The target was 8-oxo-dGTP diphosphatase from a Spirochaetales bacterium.

Target sequence: MDGKPLLVSCGILQHGEKILALRRKEGTELGGKWEFPGGKIEPGESPEACLIRELKEELDTEVTIGEPLDPVPHTYPHRRIVLYPFICSSPLPIESLVDHDGILWGSPENLRSLDWAEADRLVLEAYIQRRRKHQ

Starting antibody Fv, with each chain numbered sequentially: VH: EVKLVESGGGLVQPGGSRKLSCAASGFTFSDYNMAWVRQAPGKGPEWVAFITDDGSTKYYADTVTGRFTISRENAKNTLYLEMSSLRSEDTAMYYCARFNEEEDDLFIEDYWGQGTSVTVSS VL: DVVMTQTPLSLPVSLGDQASISCRSSQSVYDFDGDNGLHWYLQKPGQSPKLLIYKASTRASGVPDRFSGSGSGTDFTLKISRVEAEDLGVYFCSQPSADTTTFGGGTKLEIK

Folding the sequences together gives this model.
């Protein structure tokens, strides 16, 4: 009935009290919007393996994959997706960009003001809610 | 046969309001995402607003955000566009459009109604 | 901002001629699968647009095989091998993205 969703892993990379947001390049899907790093899960690939692969490709970094958040389904006008978010720790601040044109480390609350891709905004809010429960 | 019939257009003054309706038949309306697309005279079409099949998610073009509201009543097979704070650049033929869900991972506007004309002029 | 430029703006033909219509985007936009997200519509006089070609080259149901689409990246072409009277009207390309769609300004196919 409905089209098959695109399955995507994403990582909430923590360094101290800050998390990482990236801005998509103009000319790509959702260009100019902010997102968490990640990418399309390939056939036969676990969400965790996908995230490790994508973080190396996008940021030339290896991170510790931690606690998952609940999957986030979302319907864009021309695409249905499901994000699989993971809380990650980054031992060093990320400064290298491959396919993005913006990078920002900030507190989750301050990052709300960014022009997020809507699916990623839902992930940010889920992360903030998770942290409030641990406080 | 798929049929989409728009209504509610007409002449309106700048700053005015208008509510458009689109009556759907010939398919299971509640299974389909829907959109409004407009076309100014002599111009190409412009995407305006989108709503999911269950009404839970809505998107708007930047040119109309905050002024237009898309909605649907699945029990009545009807799509709506509420327009407020109308401007001369909103003058266009307004089409209701259905997305094709048979394209797997990419939705495409595959059927458009005949349109209803909105003219914003003092 | 993605801009879709169609050429020519008007294409006068005689029935039976071959016709070629171009669509160029200011930026390359691929979907997540790497497919060209470029579609073609025909708007006949007094009618709404109808889907003709999707993903650059795939004909929609019921579209005659005299219509063909080609191209990739930023440059796309629609060809009609033998123009018939029912083919007259305005042709639009469109380039959807996840949360928006950009349409070209149109090419009017008309009798010279």
């Amino acid at each position: 009935m409905d089209g098959k969703p695109l399955l995507v892993s994403c990582g909430i990379l923590q360094h101290g009290e800050k998390i990482l947001a990236l801005r998509r390049k103009e000319g790509t899907e959702l260009g100019g919007k902010w997102e968490f790093p990640g990418g399309k899960i390939e056939p036969g690939e676990s969400p965790e393996a996908c995230l490790i692969r994508e973080l190396k490709e996008e940021l030339d970094t290896e991170v510790t994959i931690g606690e998952p958040l609940d999957p986030v389904p979302h319907t864009y006008p021309h695409r249905r997706i499901v994000l699989y978010p993971f809380i990650c720790s980054s031992p060093l601040p990320i400064e290298s960009l491959v396919d993005h044109d913006g990078i920002l480390w900030g507190s989750p609350e301050n990052l709300r003001s960014l022009d997020w891709a809507e699916a990623d905004r839902l992930v940010l809010e889920a992360y903030i809610q998770r942290r409030r429960k641990h406080q | 046969e798929v049929k989409l019939v728009e209504s509610g257009g007409g002449l309106v003054q700048p700053g005015g309001s208008r509510k458009l309706s689109c009556a759907a038949s010939g398919f299971t309306f509640s299974d389909y995402n829907m959109a409004w697309v407009r076309q100014a005279p002599g111009k190409g079409p412009e995407w305006v607003a989108f709503i999911t099949d269950d009404g839970s998610t809505k998107y708007y073009a930047d040119t109309v955000t905050g002024r237009f509201t898309i909605s649907r009543e699945n029990a009545k097979n009807t799509l709506y566009l509420e327009m407020s704070s109308l401007r001369s650049e909103d003058t266009a033929m307004y089409y209701c459009a259905r997305f094709n869900e048979e394209e797997d991972d990419l939705f495409i506007e595959d059927y458009w109604g005949q349109g209803t004309s909105v003219t914003v002029s003092s | 901002d993605v801009v879709m430029t169609q050429t020519p703006l008007s294409l006068p033909v005689s029935l039976g001629d071959q016709a070629s219509i171009s669509c160029r985007s200011s930026q390359s936009v691929y979907d997540f699968d790497g497919d060209n997200g470029l579609h073609w519509y025909l708007q006949k006089p007094g009618q709404s647009p109808k889907l003709l070609i999707y993903k650059a080259s795939t004909r929609a149901s019921g579209v005659p095989d005299r219509f063909s689409g080609s191209g990739s990246g930023t440059d796309f072409t629609l060809k009609i091998s033998r123009v018939e009277a029912e083919d007259l009207g305005v042709y639009f390309c469109s380039q959807p993205s996840a949360d928006t769609t950009t349409f070209g300004g149109g090419t009017k196919l008309e009798i010279k």

Every structure and outcome here reflects a prediction model's view of the interface, not a laboratory measurement.

The first step paired heavy F50Y with light F32L. Seemingly, the variant's predicted affinity was lower than that of the starting design, which remained the running best. Heavy Phe50 had rested against target Tyr76 and Pro77, and light Phe32 against target Leu6 and Arg79. The variant could not be placed reliably, and neither the added hydroxyl nor the lost ring could be blamed alone.

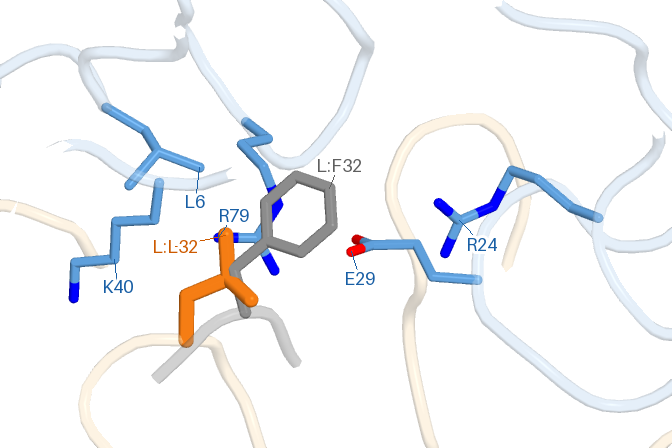
Light F32L is shown near target Leu6, Glu29 and Arg79, with the old side chain gray, the new one orange and target residues blue. These views use one predicted model apiece and draw its polar contacts as dashes; some don't hold up in repeat predictions, and the text doesn't count them.

Per the model, the next edit, heavy T52M, probably lowered affinity. In CDR-H2, Thr52 had packed against target Thr75. The longer methionine may not have fitted there, though no dependable pose emerged to show this.

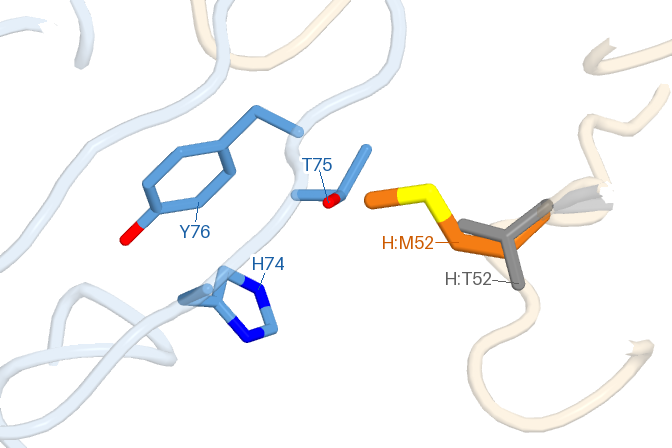
Heavy T52M is laid onto the earlier pose beside target His74, Thr75 and Tyr76.

Carrying heavy T57N and light P96T, the binder was about unchanged in predicted binding. Heavy position 57 only grazed target His74 and Thr75 with either side chain, while light Thr96 leaned on target His78 as proline had. Light Phe32 added a contact with target Arg24, but the pair was not kept.

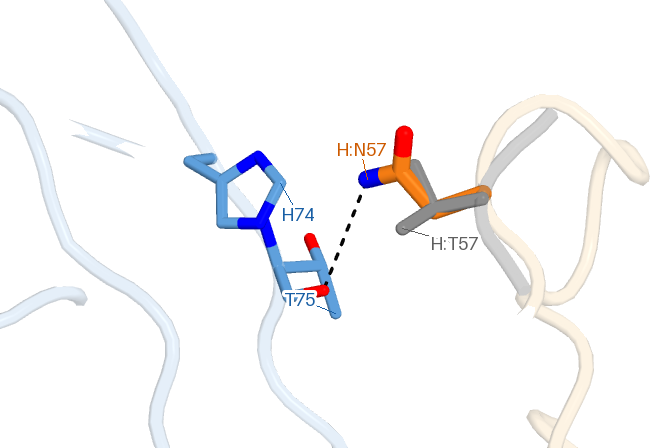
Heavy T57N is shown with target His74 and Thr75.

The heavy E101D variant's computed affinity seemed about the same as that of the running best. In CDR-H3, Glu101 had sat near the likewise negative target Asp2, which the shorter aspartate hardly reached. Any relief of repulsion was apparently too small to matter.

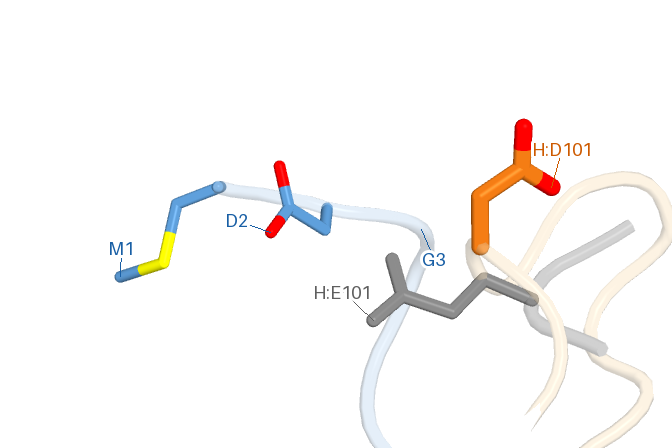
Heavy E101D is shown with target Met1, Asp2 and Gly3.

According to the model, heavy Y59E probably lowered affinity sharply. Tyr59 in CDR-H2 had hydrogen-bonded to target His74 and lain against His74, Tyr76 and Pro77. The variant had no trustworthy pose, but a charged, flexible glutamate was plausibly a poor replacement for that broad aromatic surface.

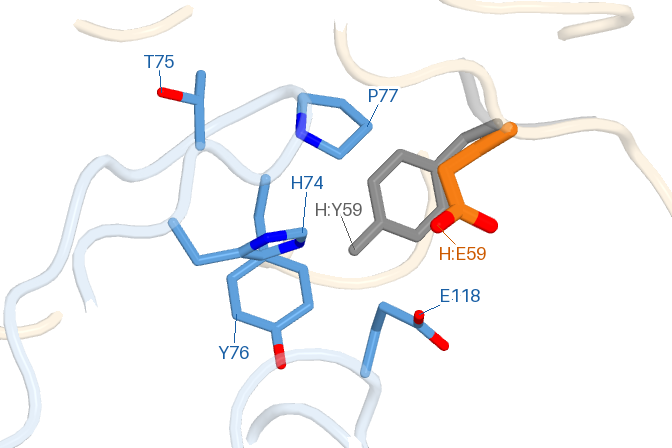
Heavy Y59E is laid onto the earlier pose near target His74, Tyr76, Pro77 and Glu118.

With light A98Y and T101K, both in CDR-L3, predicted binding was essentially unchanged. Ala98 had made backbone hydrogen bonds to target Glu29 and His78, whereas tyrosine engaged target Gly27 and Thr28. Position 101 switched its hydrogen bond from target His78 to the Pro77 backbone. Elsewhere, His78 lost some packing and heavy Glu101 gained a salt bridge to target Arg80. Gains and losses may have cancelled, and neither edit was kept.

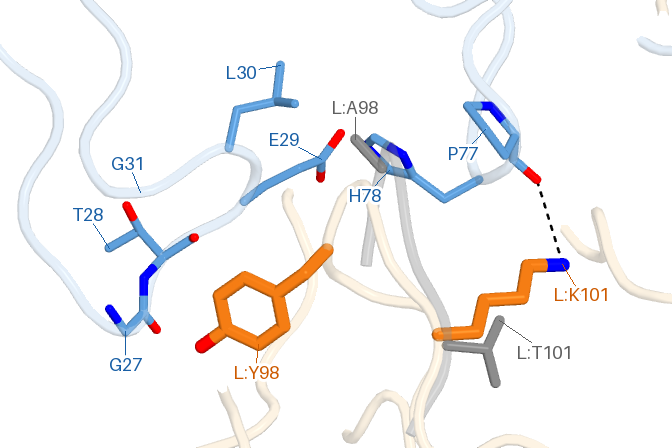
Light A98Y and T101K are shown near target Gly27, Glu29, Pro77 and His78, with the old binder laid onto the new pose.

The heavy D104N variant's modelled affinity appeared lower than that of the running best. Asp104 in CDR-H3 had only brushed target Gly3 and Lys4, and the variant's placement was uncertain. Losing a negative charge near a lysine might have mattered, but such faint contacts did not explain the drop.

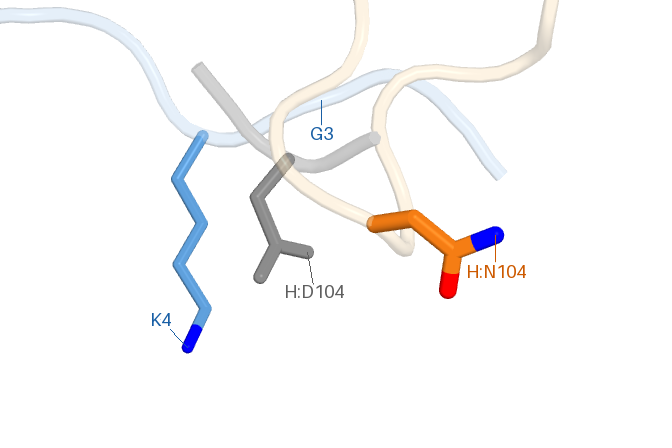
Heavy D104N is laid onto the earlier pose beside target Gly3 and Lys4.

Per the model, heavy D105G probably boosted affinity, and the variant became the running best. Asp105 had formed a salt bridge and a backbone hydrogen bond with target Arg79. Glycine instead bonded backbone to backbone with target Lys4 and Arg80. Its neighbours joined in: heavy Glu101 formed a salt bridge with Arg80, while heavy Asp104 and Leu106 engaged Arg79. Glycine can adopt backbone angles that other residues disfavor, which may have let CDR-H3 settle closer to the target.

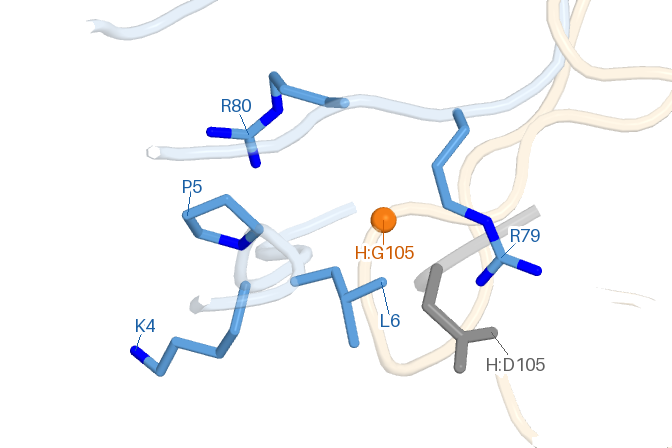
Heavy D105G is shown with target Lys4, Arg79 and Arg80.

Carrying heavy L106F on this new background, the binder was about unchanged in expected binding. Leucine had pressed against target Arg79, whereas phenylalanine only skimmed it and His78. This packing seemed dispensable, and leucine stayed.

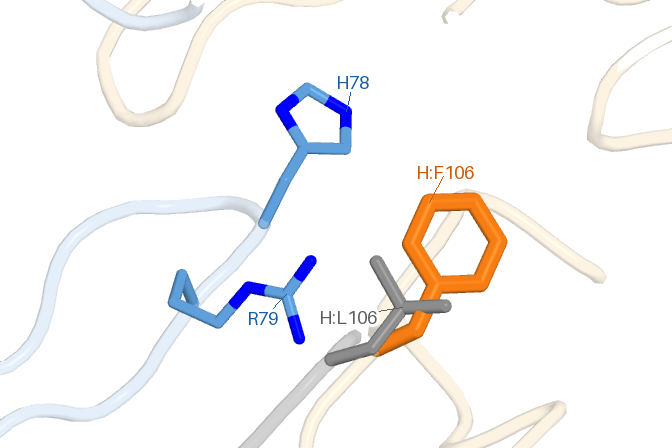
Heavy L106F is shown with target His78 and Arg79.

Seemingly, the heavy F99L variant's predicted affinity was higher than that of the running best, and the edit was carried forward. Both side chains at this CDR-H3 position made only glancing contact with target Pro77 and His78, so the contacts left the gain unexplained.

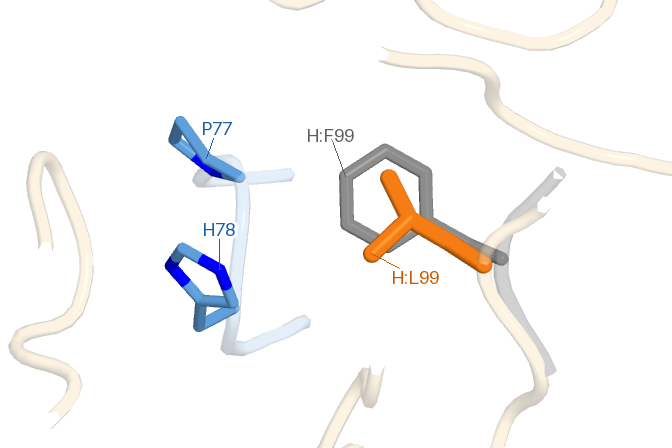
Heavy F99L is shown with target Pro77 and His78.

In the model, light D31E probably did little to affinity. Asp31 in CDR-L1 had formed a salt bridge with target Arg79, but the longer glutamate found no stable partner. Light Phe32 also lost its hydrogen bond to target Glu29 and its contact with Leu30, apparently at little net cost.

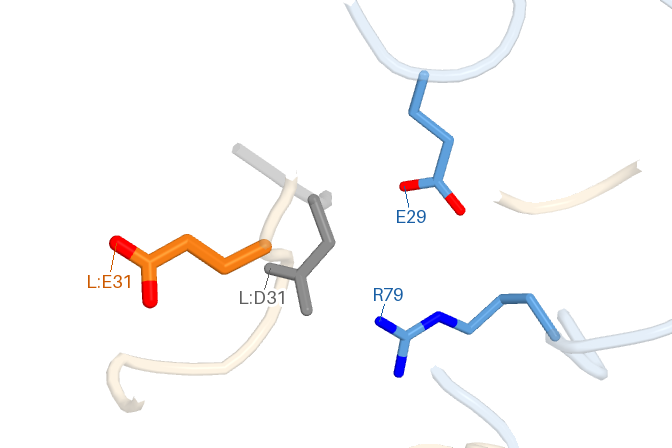
Light D31E is shown with target Glu29 and Arg79.

With heavy F50V, predicted binding was impaired relative to the running best. The CDR-H2 phenylalanine had covered target Tyr76 and Pro77, while valine reached only Pro77. Among other shifts, heavy Tyr59 traded its hydrogen bond to target His74 for one to the Thr75 backbone. Valine likely could not replace the ring's flat surface.

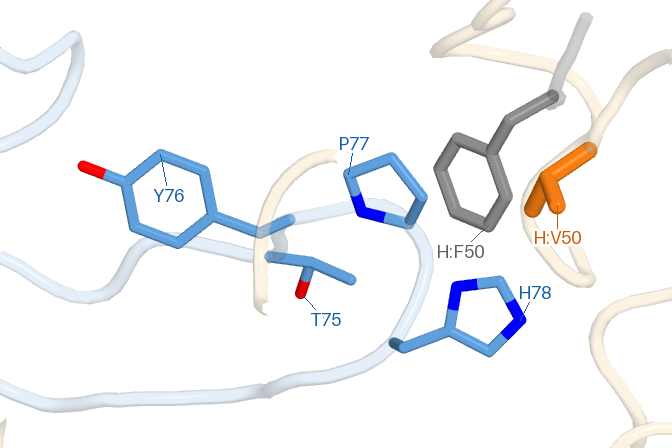
Heavy F50V is shown with target Thr75, Tyr76, Pro77 and His78.

The light F32Y variant's computed affinity appeared to match that of the running best. Tyrosine kept packing against target Leu6 and Glu29 and added Val8, but gave up Leu30, Arg79 and the backbone hydrogen bond to Glu29. This CDR-L1 site seemed to accept either ring, and phenylalanine stayed.

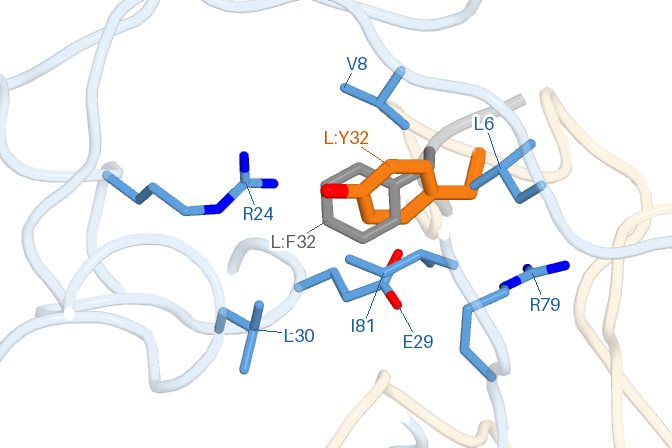
Light F32Y is shown with target Leu6, Val8, Glu29, Leu30 and Arg79.

Per the model, light D31A probably did not alter affinity much. Alanine gave up the salt bridge to target Arg79, and light Asp33 lost its own to target Lys40. Together with D31E, this suggested that the Arg79 pairing contributed little, as often happens when charged groups must shed water to meet.

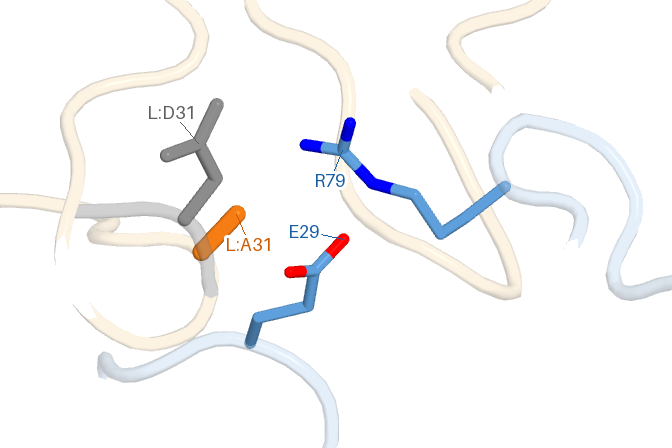
Light D31A is shown with target Glu29 and Arg79.

Carrying heavy F107Q and E109M in CDR-H3, the binder was improved in predicted binding and became the running best. Gln107 preserved the backbone bond to target His78 and the packing along Pro77 to Arg79, but let go of Thr75 and Arg80. Glu109 had hydrogen-bonded to His78, whereas methionine made no lasting target contact. CDR-L3 contacts shifted too: light Pro96 met target Glu29, and light Ala98 exchanged packing against target Leu30 and Tyr76 for a backbone bond to Leu30. That rearrangement may have helped, but neither edit was tested alone.

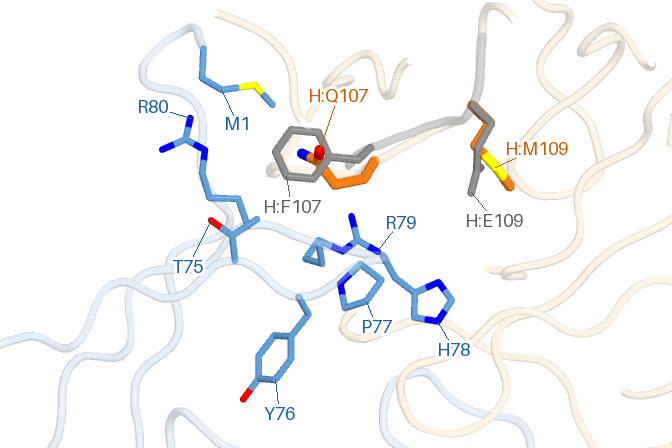
Heavy F107Q and E109M are shown with target Pro77, His78, Arg79 and Arg80.

The heavy E102D variant's modelled affinity seemed level with that of the running best. In CDR-H3, Glu102 had scarcely met target Lys4, while aspartate bonded to it backbone to backbone. Light Phe32 meanwhile lost contact with target Leu30. The extra hydrogen bond brought no evident net benefit, and the edit was not kept.

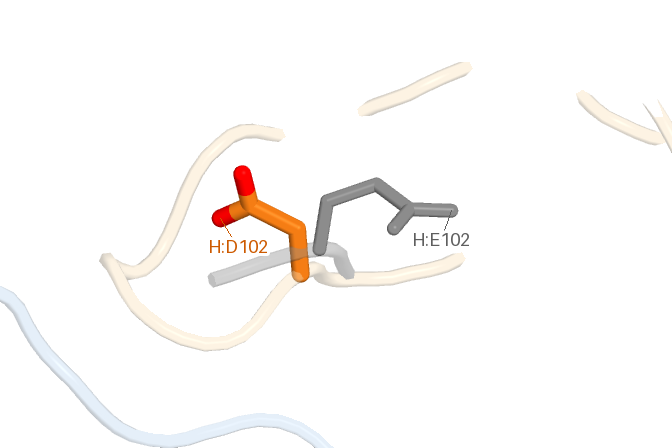
Heavy E102D is shown with no target residue close enough to be drawn.

According to the model, heavy F50I probably lowered affinity by a large margin. Phenylalanine had spanned target Thr75, Tyr76 and Pro77, but isoleucine held only Pro77. New hydrogen bonds from heavy Tyr59 to target Thr75 and Glu118 evidently did not compensate. As with valine, hydrophobicity without the ring's shape seemed insufficient.

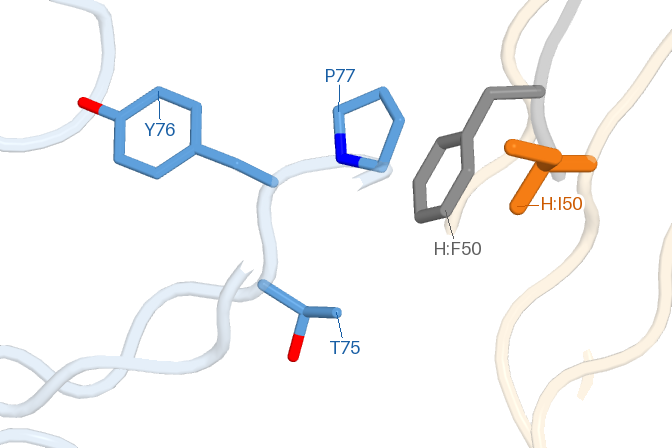
Heavy F50I is shown with target Thr75, Tyr76 and Pro77.

The best design overall combined heavy F99L, D105G, F107Q and E109M, all in CDR-H3, with the original light chain. It was predicted to bind far better than the start, and its interface was modelled with confidence.

Final sequence: VH: EVKLVESGGGLVQPGGSRKLSCAASGFTFSDYNMAWVRQAPGKGPEWVAFITDDGSTKYYADTVTGRFTISRENAKNTLYLEMSSLRSEDTAMYYCARLNEEEDGLQIMDYWGQGTSVTVSS VL: DVVMTQTPLSLPVSLGDQASISCRSSQSVYDFDGDNGLHWYLQKPGQSPKLLIYKASTRASGVPDRFSGSGSGTDFTLKISRVEAEDLGVYFCSQPSADTTTFGGGTKLEIK

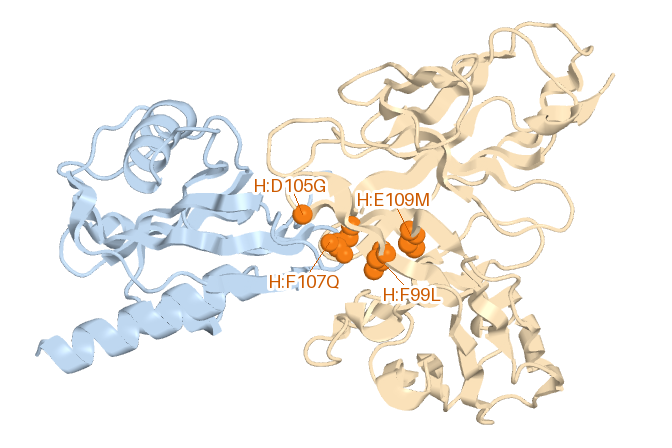
The whole final complex is shown with the target pale blue, the binder pale orange and the side chains that differ from the start as orange spheres.

Against this target, the predictions favored aromatic side chains at heavy positions 50 and 59, covering target His74 to Pro77. Branched aliphatic residues at 50 and glutamate at 59 were disfavored, and nearby heavy position 52 preferred compact threonine to methionine.

In CDR-H3, the predictions favored backbone contact: glycine at heavy 105 paired with target Lys4 and Arg80, and heavy 107 paired with target His78. Leucine was preferred to phenylalanine at heavy 99, while Gln107 and Met109 were supported only as a pair. Heavy 104 did better as aspartate than as asparagine, and in the final model it formed a salt bridge with target Lys40.

On the light chain, either phenylalanine or tyrosine served at position 32 against target Leu6 and Glu29, and position 31 tolerated losing its salt bridge. Overall, the predictions favored a CDR-H3 backbone able to lie along the target, and weighed most heavily against giving up the aromatic rings of CDR-H2.